Side-chain preferences of a helical minibinder against a phage protein

An arginine stands out on the largely nonpolar, helical binding site of the target, a phage protein. In the starting design, an 89-residue minibinder presenting two helices to this site, a glutamate formed a salt bridge with it. All structures and binding changes described here are computational predictions, not experimental observations.

Target sequence: MTRVNKTVNNLKRVWQQLDDASGAVYNALENLAQMTDLDQKIKRQVDMIDVTRIDGLKQEIEEMIKEKGGNVND

Starting binder sequence: NLLEILKSMIENILDEIEDQIDKLEDQVKKIPGNSDDMLKNIDKLRDIIDQLFDYVDKLDDVIDEFAAVTGSRKRRRKRRRRRRRRLLQ

Predicted structure:
């Protein structure tokens, strides 16, 4: 009975951690991009850090929650 | 085990991001002169990634309570040693 609630709650916690980390990584990458405007090789390497895959993970978690009858928003 | 699959997906993505951070740090270290501010921001990126790895390890404890799976010790020890050695440099 409570196992489904625990699984959904664990998935929500993972979702929230990924959302928090995504924001923090974007902030740090913006700081680096401003510092590396003079060096195109460095700027390109900063751009290669692909955080959109974290958004993909969040979307997978949302689908898992929905499949178990829950909702990431409560 | 859904949480075990999710843990592996998170770890794989974090490994790829960390590899890109390593490449960025290598290039920044080659800059003659002062790159301290860039390295400080690279350290912030590593701290965020390390916090995610630590959270995934804490989920491993929860997973063990329900599924009795401890995750890969080889992968976990290898990653911790690499990070600690790089931080000491």
């Amino acid at each position: 009975m409570t196992r489904v609630n625990k699984t959904v709650n664990n998935l929500k916690r993972v979702w929230q951690q990924l959302d928090d980390a995504s924001g923090a990584v974007y902030n740090a990458l913006e700081n680096l991009a401003q510092m590396t405007d003079l060096d195109q090789k460095i700027k390109r390497q900063v751009d290669m850090i692909d955080v959109t895959r974290i958004d993909g993970l969040k979307q997978e978690i949302e689908e898992m929650i929905k499949e178990k009858g829950g909702n990431v928003n409560d | 085990n859904l949480l075990e699959i999710l843990k592996s997906m998170i770890e794989n993505i974090l490994d790829e991001i960390e590899d890109q951070i390593d490449k960025l740090e290598d290039q920044v270290k080659k800059i003659p002169g002062n790159s301290d501010d860039m390295l400080k921001n690279i350290d912030k990126l590593r701290d965020i990634i390390d916090q995610l790895f630590d959270y995934v390890d804490k989920l491993d404890d929860v997973i063990d309570e329900f599924a009795a799976v401890t995750g890969s010790r080889k992968r976990r020890r290898k990653r911790r040693r690499r990070r600690r050695r790089r931080l000491l440099q």

Each step introduced mutations into the best binder so far, termed the reference.

Step 1. L3N and L52A altered leucines that contacted target N10 and A21, respectively. The pair was predicted to be strongly deleterious and was discarded. No reliable complex emerged, so any explanation is tentative, but removing nonpolar bulk from both binder helices may have undermined the interface.

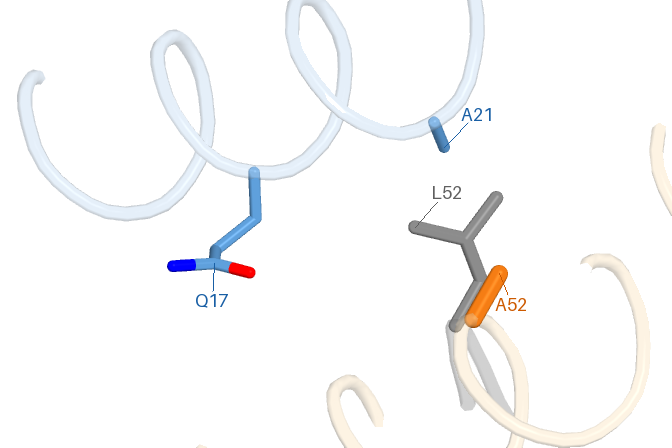
Binder mutation L52A beside target Q17 and A21, with the old side chain in gray, the new one in orange and target residues in blue. The close-ups each come from a single predicted structure, whose polar contacts are dashed; the description keeps to bonds found in a majority of the models.

Step 2. E16I replaced the glutamate paired with the site's arginine, target R53, and I42K replaced an isoleucine resting against target L32. Much weaker binding was predicted, and the reference stood. The variant could not be placed with confidence; it plausibly suffered from losing the salt bridge, from bringing a charge against leucine, or both.

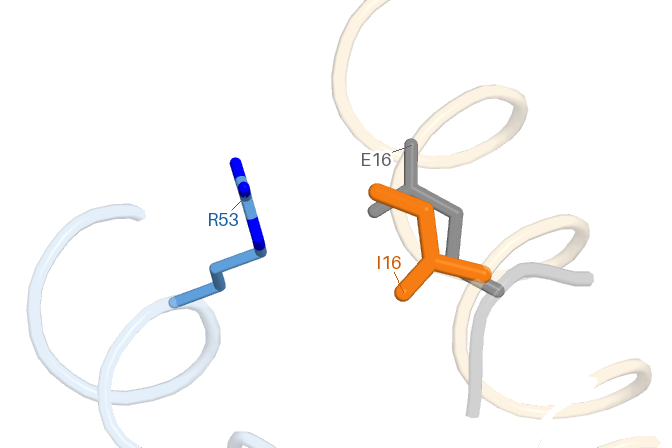
Binder mutation E16I beside target R53.

Step 3. I13V shortened a side chain touching target R53 and L57, while I31Q put an amide at a loop position against target I42. The combination was predicted to be strongly beneficial and became the reference. Both new residues kept those partners. Binder M9 reached target E60, and binder Q20 exchanged its hydrogen bond to target Q45 for bonds to the backbone of target M48 and D50. The first helix may have settled more favorably, although neither mutation could be credited alone.

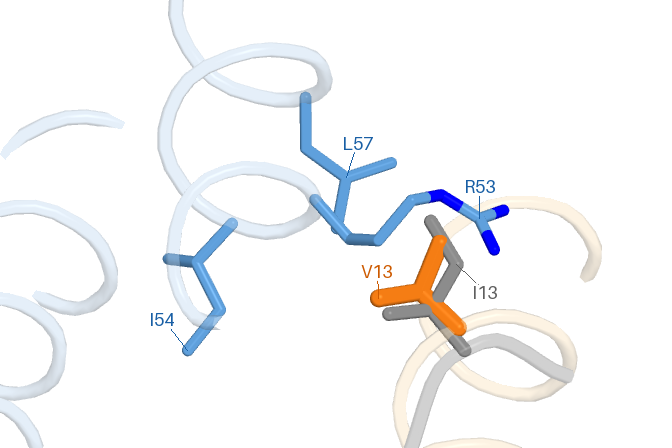
Binder mutation I13V with target R53, I54 and L57.

Step 4. L2Q changed a leucine lying against target M64, and Q27Y a glutamine against target Q45. The variant was predicted to bind more weakly and was dropped. Binder Q2 kept its partner and hydrogen-bonded to target E67 and K68, while binder Y27 added target K41. Binder L6, however, lost target V14. Exposed hydrogen bonds compete with water and may have repaid little of the lost hydrophobicity.

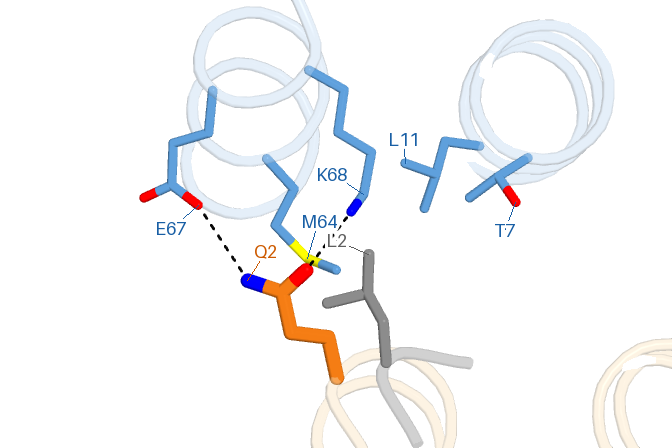
Binder mutation L2Q with target T7, L11, M64, E67 and K68.

Step 5. Q27Y, at the contact with target Q45, was now paired with Q20R, replacing a glutamine that touched target I49 and bonded to the neighboring backbone. This pairing was predicted to be deleterious and was not kept. Binder R20 lay against target M48 and I49 without the backbone bonds, and binder Y27 met target K41, I42 and Q45. Positive charge may suit position 20 poorly, though the tyrosine was also suspect.

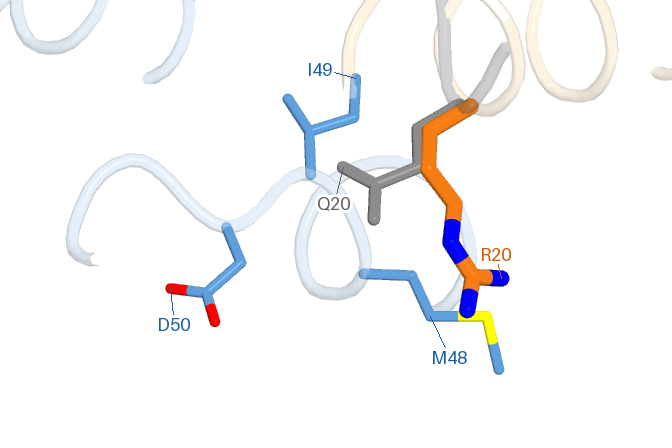
Binder mutation Q20R with target M48, I49 and D50.

Step 6. Y55A removed a ring contacting target V14 and Q17, and F66M removed one that lay against target R3 in the reference. Predicted binding weakened, leaving the reference unchanged. Binder A55 retained only target Q17, and binder M66 merely grazed target K68. Lost aromatic surface along the second helix was a likely cause.

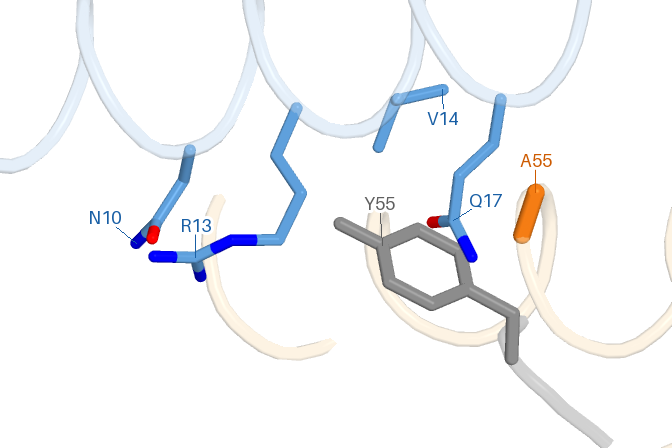
Binder mutation Y55A with target N10, R13, V14 and Q17.

Step 7. L2N altered the contact with target M64, and N41I replaced an asparagine that hydrogen-bonded to target N31 and touched target L32. Together they were predicted to be highly deleterious and were rejected. Binder N2 scarcely reached target M64 and E67, while binder I41 met target A28, N31 and L32 without the hydrogen bond. As in step 4, a polar residue at position 2 may have covered the methionine poorly.

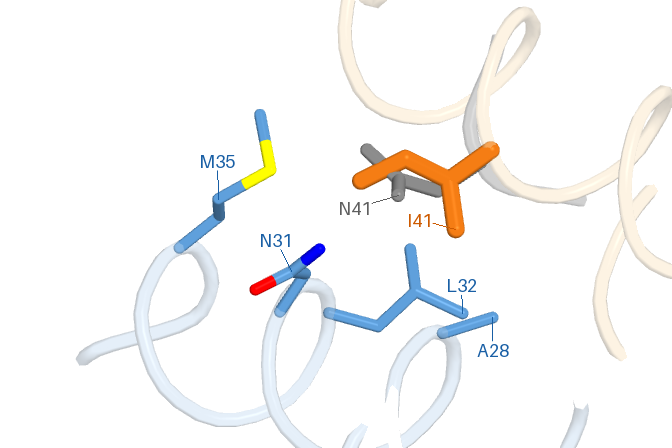
Binder mutation N41I with target A28, N31, L32 and M35.

Step 8. Q20E placed a charge where glutamine had touched target I49 and bonded to the backbone of target M48 and D50. I48A trimmed a side chain facing target A21, A24 and V25. The variant was predicted to bind more tightly, and both mutations were carried forward. Binder E20 only brushed target Q45 and I49, binder A48 kept target A24 and V25, and binder L3 gained target L11 and M64. The sparser contacts at the mutated positions did not explain the gain, though alanine may have let the helices fit together more easily.

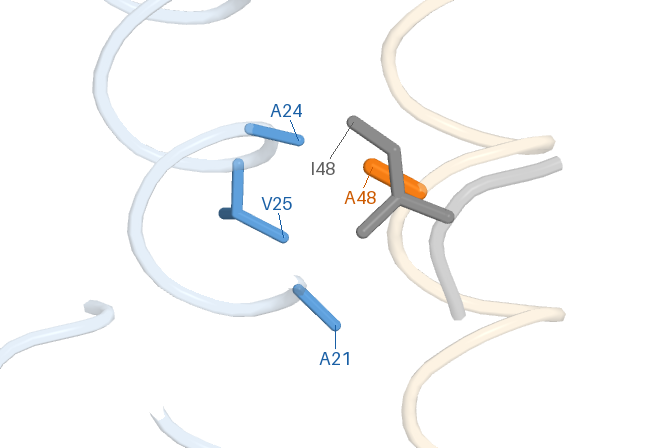
Binder mutation I48A with target A21, A24 and V25.

Step 9. L45Q changed a leucine nestled among target V25, A28 and L29, and L59A shortened one touching target V14. A large loss of affinity was predicted, so neither was retained. Binder Q45 kept the same neighbors, whereas binder A59 had no stable partner. Burying an amide in a nonpolar patch and uncovering the valine could each have been costly.

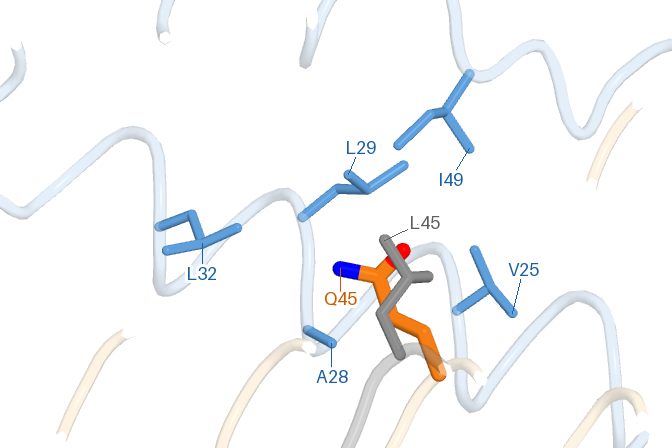
Binder mutation L45Q with target V25, A28, L29, L32 and I49.

Step 10. I49V shortened a residue contacting target V25, and K58V replaced a lysine that skimmed target V14 and Q17. The mutations were predicted to be markedly deleterious and were set aside. Binder V49 now only grazed target V25, as binder V58 did target R13. Looser packing and valine's modest helix propensity may both have contributed.

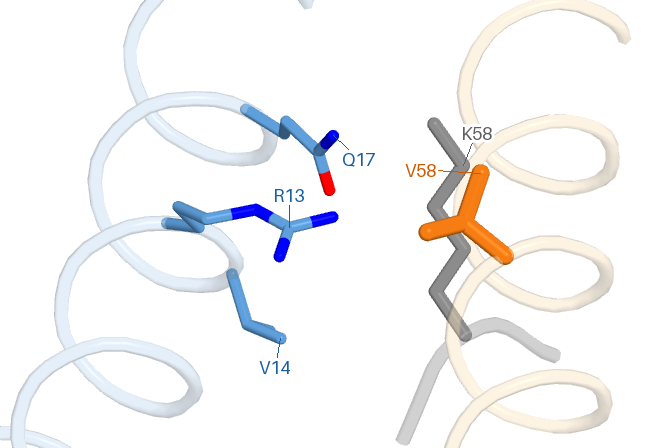
Binder mutation K58V with target R13, V14 and Q17.

Step 11. V13T introduced a hydroxyl against target R53, and L39F enlarged a residue with no persistent target contact. The variant was predicted to bind far more weakly, and the reference held. Binder T13 hydrogen-bonded to target R53 and touched target L57, while binder F39 stayed off the interface. Binder L2, L3 and L14 lost target M64, L11 and I54, respectively, suggesting a shift that the new bond could not offset.

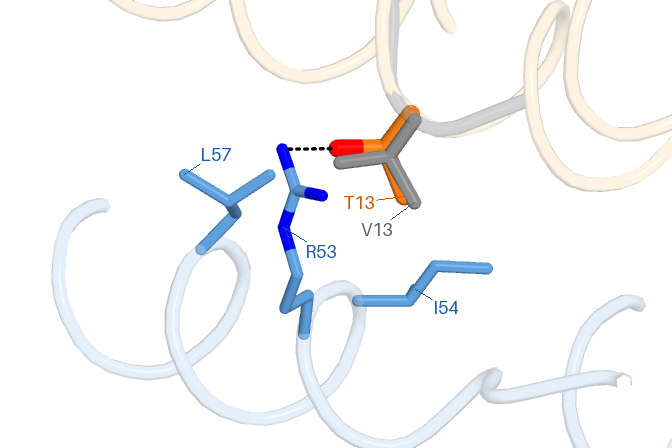
Binder mutation V13T with target R53, I54 and L57.

Step 12. I10R replaced an isoleucine against target L57, and F66S a ring now lying against target T7 and K68. The predicted effect was deleterious, and the variant was dropped. Binder R10 found no lasting partner, and binder S66 hardly reached target T7. Both positions appeared to give up nonpolar contact without a polar interaction in return.

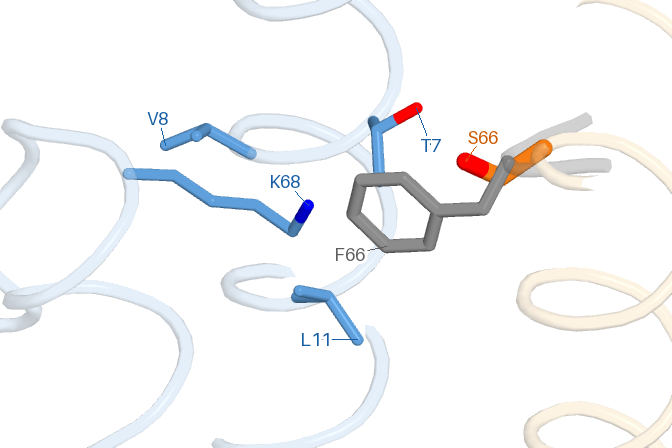
Binder mutation F66S with target T7, V8, L11 and K68.

Step 13. L14F enlarged a leucine touching target I54, and L24F one touching target Q45 and V46. Binding was predicted to be much weaker, so both leucines stayed. Binder F14 added target L18, and binder F24 spread onto target L32, I42 and I49, while binder V28 lost target I42. The wider contacts probably reflected crowding where leucine already fitted.

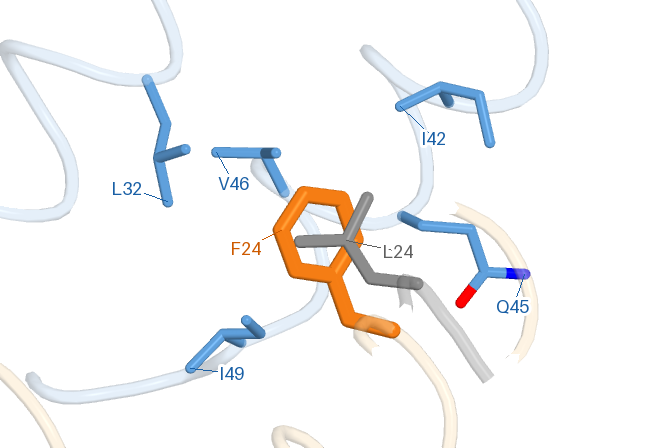
Binder mutation L24F with target L32, I42, Q45, V46 and I49.

Step 14. L14Y and L59E changed the leucines contacting target I54 and V14, respectively. They were predicted to be strongly deleterious and were not adopted. Binder E59 stayed against target V14 and formed a salt bridge with target R13, but binder Y14 disengaged, and binder I17 also lost target I54. Together with step 13, this suggested that position 14 accommodates rings poorly, although neither step isolated it.

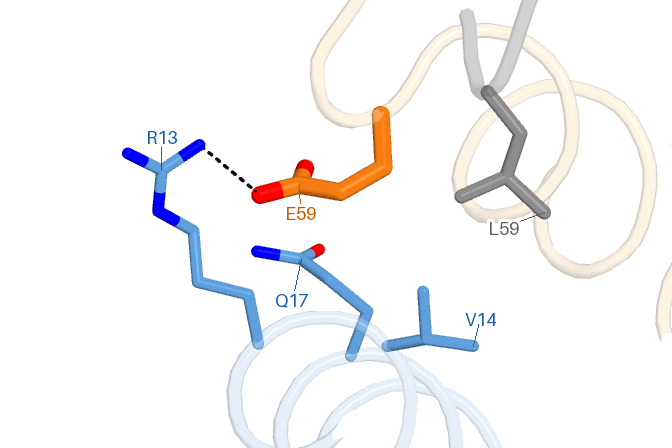
Binder mutation L59E with target R13, V14 and Q17, the old binder being superimposed on the new pose.

Step 15. L2I moved the branch point of the side chain against target M64, and I42F enlarged the one against target L32. Predicted affinity fell sharply, and the reference was retained. Both residues kept their partners, but binder L14 lost target I54 and binder Q51 lost target A21. Shape may therefore have mattered even with hydrophobicity preserved.

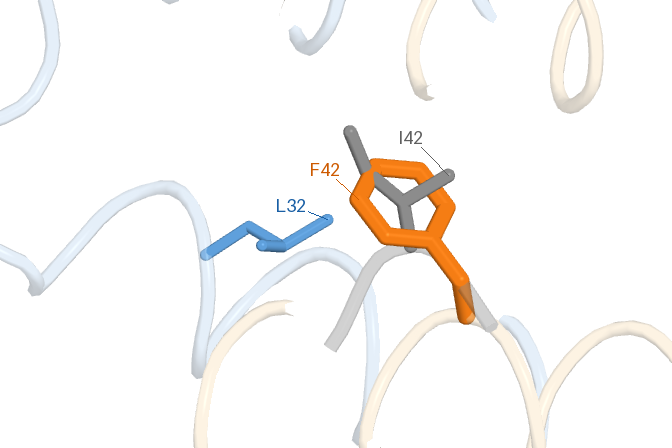
Binder mutation I42F beside target L32.

Step 16. Q31K changed the loop residue touching target I42, and N41P a helical residue then contacting target L32 and M35. The variant was predicted to bind much more weakly and was discarded. Those contacts persisted, with binder K31 adding a salt bridge to target D39 and binder P41 adding target A28. Proline lacks a backbone amide hydrogen and may have distorted the second helix enough to outweigh these gains.

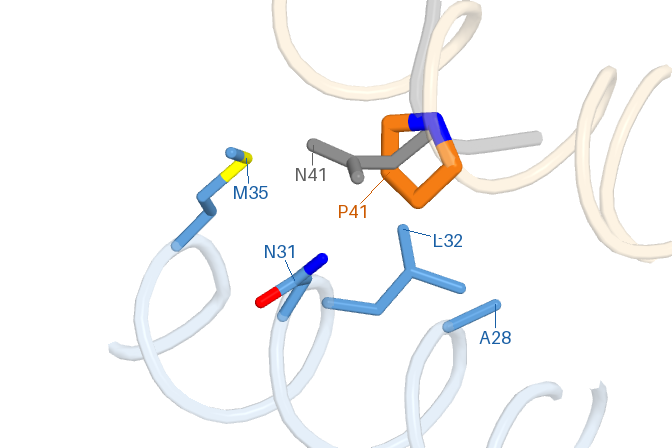
Binder mutation N41P with target A28, N31, L32 and M35.

Step 17. I42V trimmed the residue against target L32, and F66I replaced the ring contacting target T7 and K68. A severely deleterious effect was predicted, and neither was kept. Binder V42 held its partner, but binder I66 only brushed target T7. Binder I49, Q51 and L52 lost target V25, A21 and S22, respectively, suggesting that the second helix had loosened.

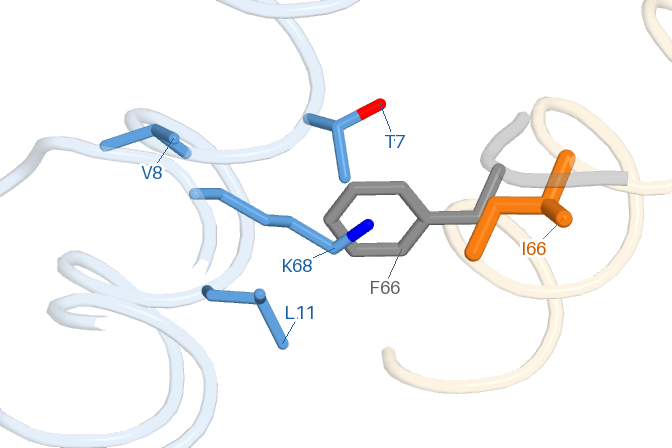
Binder mutation F66I with target T7, V8, L11 and K68.

Step 18. L45W put a large ring where leucine met target V25, A28 and L29, and L59I reshaped the contact with target V14. Far weaker binding was predicted, and the reference remained. No dependable binding pose was obtained; tryptophan may simply have been too large for the space between the helices.

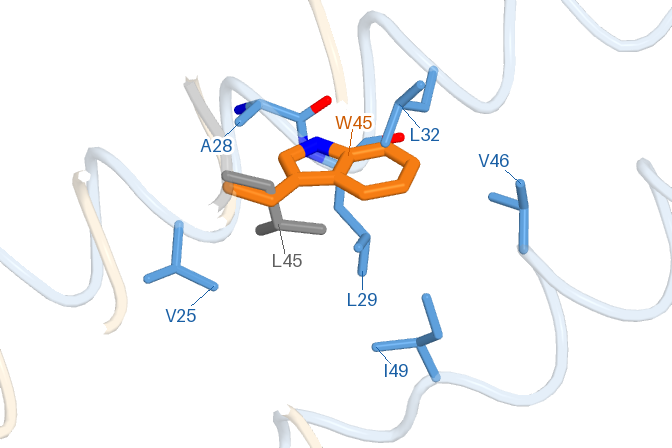
Binder mutation L45W with target V25, A28, L29, L32, V46 and I49, the variant being superimposed on the earlier design's pose.

The best design overall was the reference established in step 8. It carried I13V, Q20E, I31Q and I48A and was predicted to bind far more tightly than the starting design, through a confidently modelled interface.

Final binder sequence: NLLEILKSMIENVLDEIEDEIDKLEDQVKKQPGNSDDMLKNIDKLRDAIDQLFDYVDKLDDVIDEFAAVTGSRKRRRKRRRRRRRRLLQ

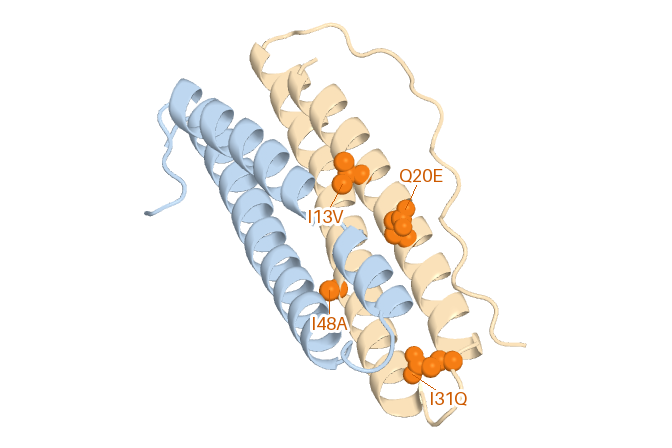
The whole final complex, with the target in pale blue, the binder in pale orange and side chains differing from the start as orange spheres.

The predictions favored a closely fitted nonpolar face, although paired mutations make each positional preference an inference. On the first helix, this meant binder L2 and L3 against target M64, binder I10 against target L57, binder L14 and I17 against target I54, and binder L24 against target V46, with binder E16 pairing with target R53. On the second, it meant binder I42 against target L32, binder L45, I49 and L52 around target V25, and binder L59 against target V14. Aromatic rings were preferred at binder positions 55 and 66.

The favored combinations placed smaller side chains at binder positions 13 (valine) and 48 (alanine), with glutamate at 20 and glutamine at 31. The predictions argued against rings at binder positions 14, 24, 42 and 45, polar or shortened replacements for the nonpolar anchors, and proline within a helix. Added hydrogen bonds or salt bridges did not improve predicted binding in variants that also gave up nonpolar contacts elsewhere.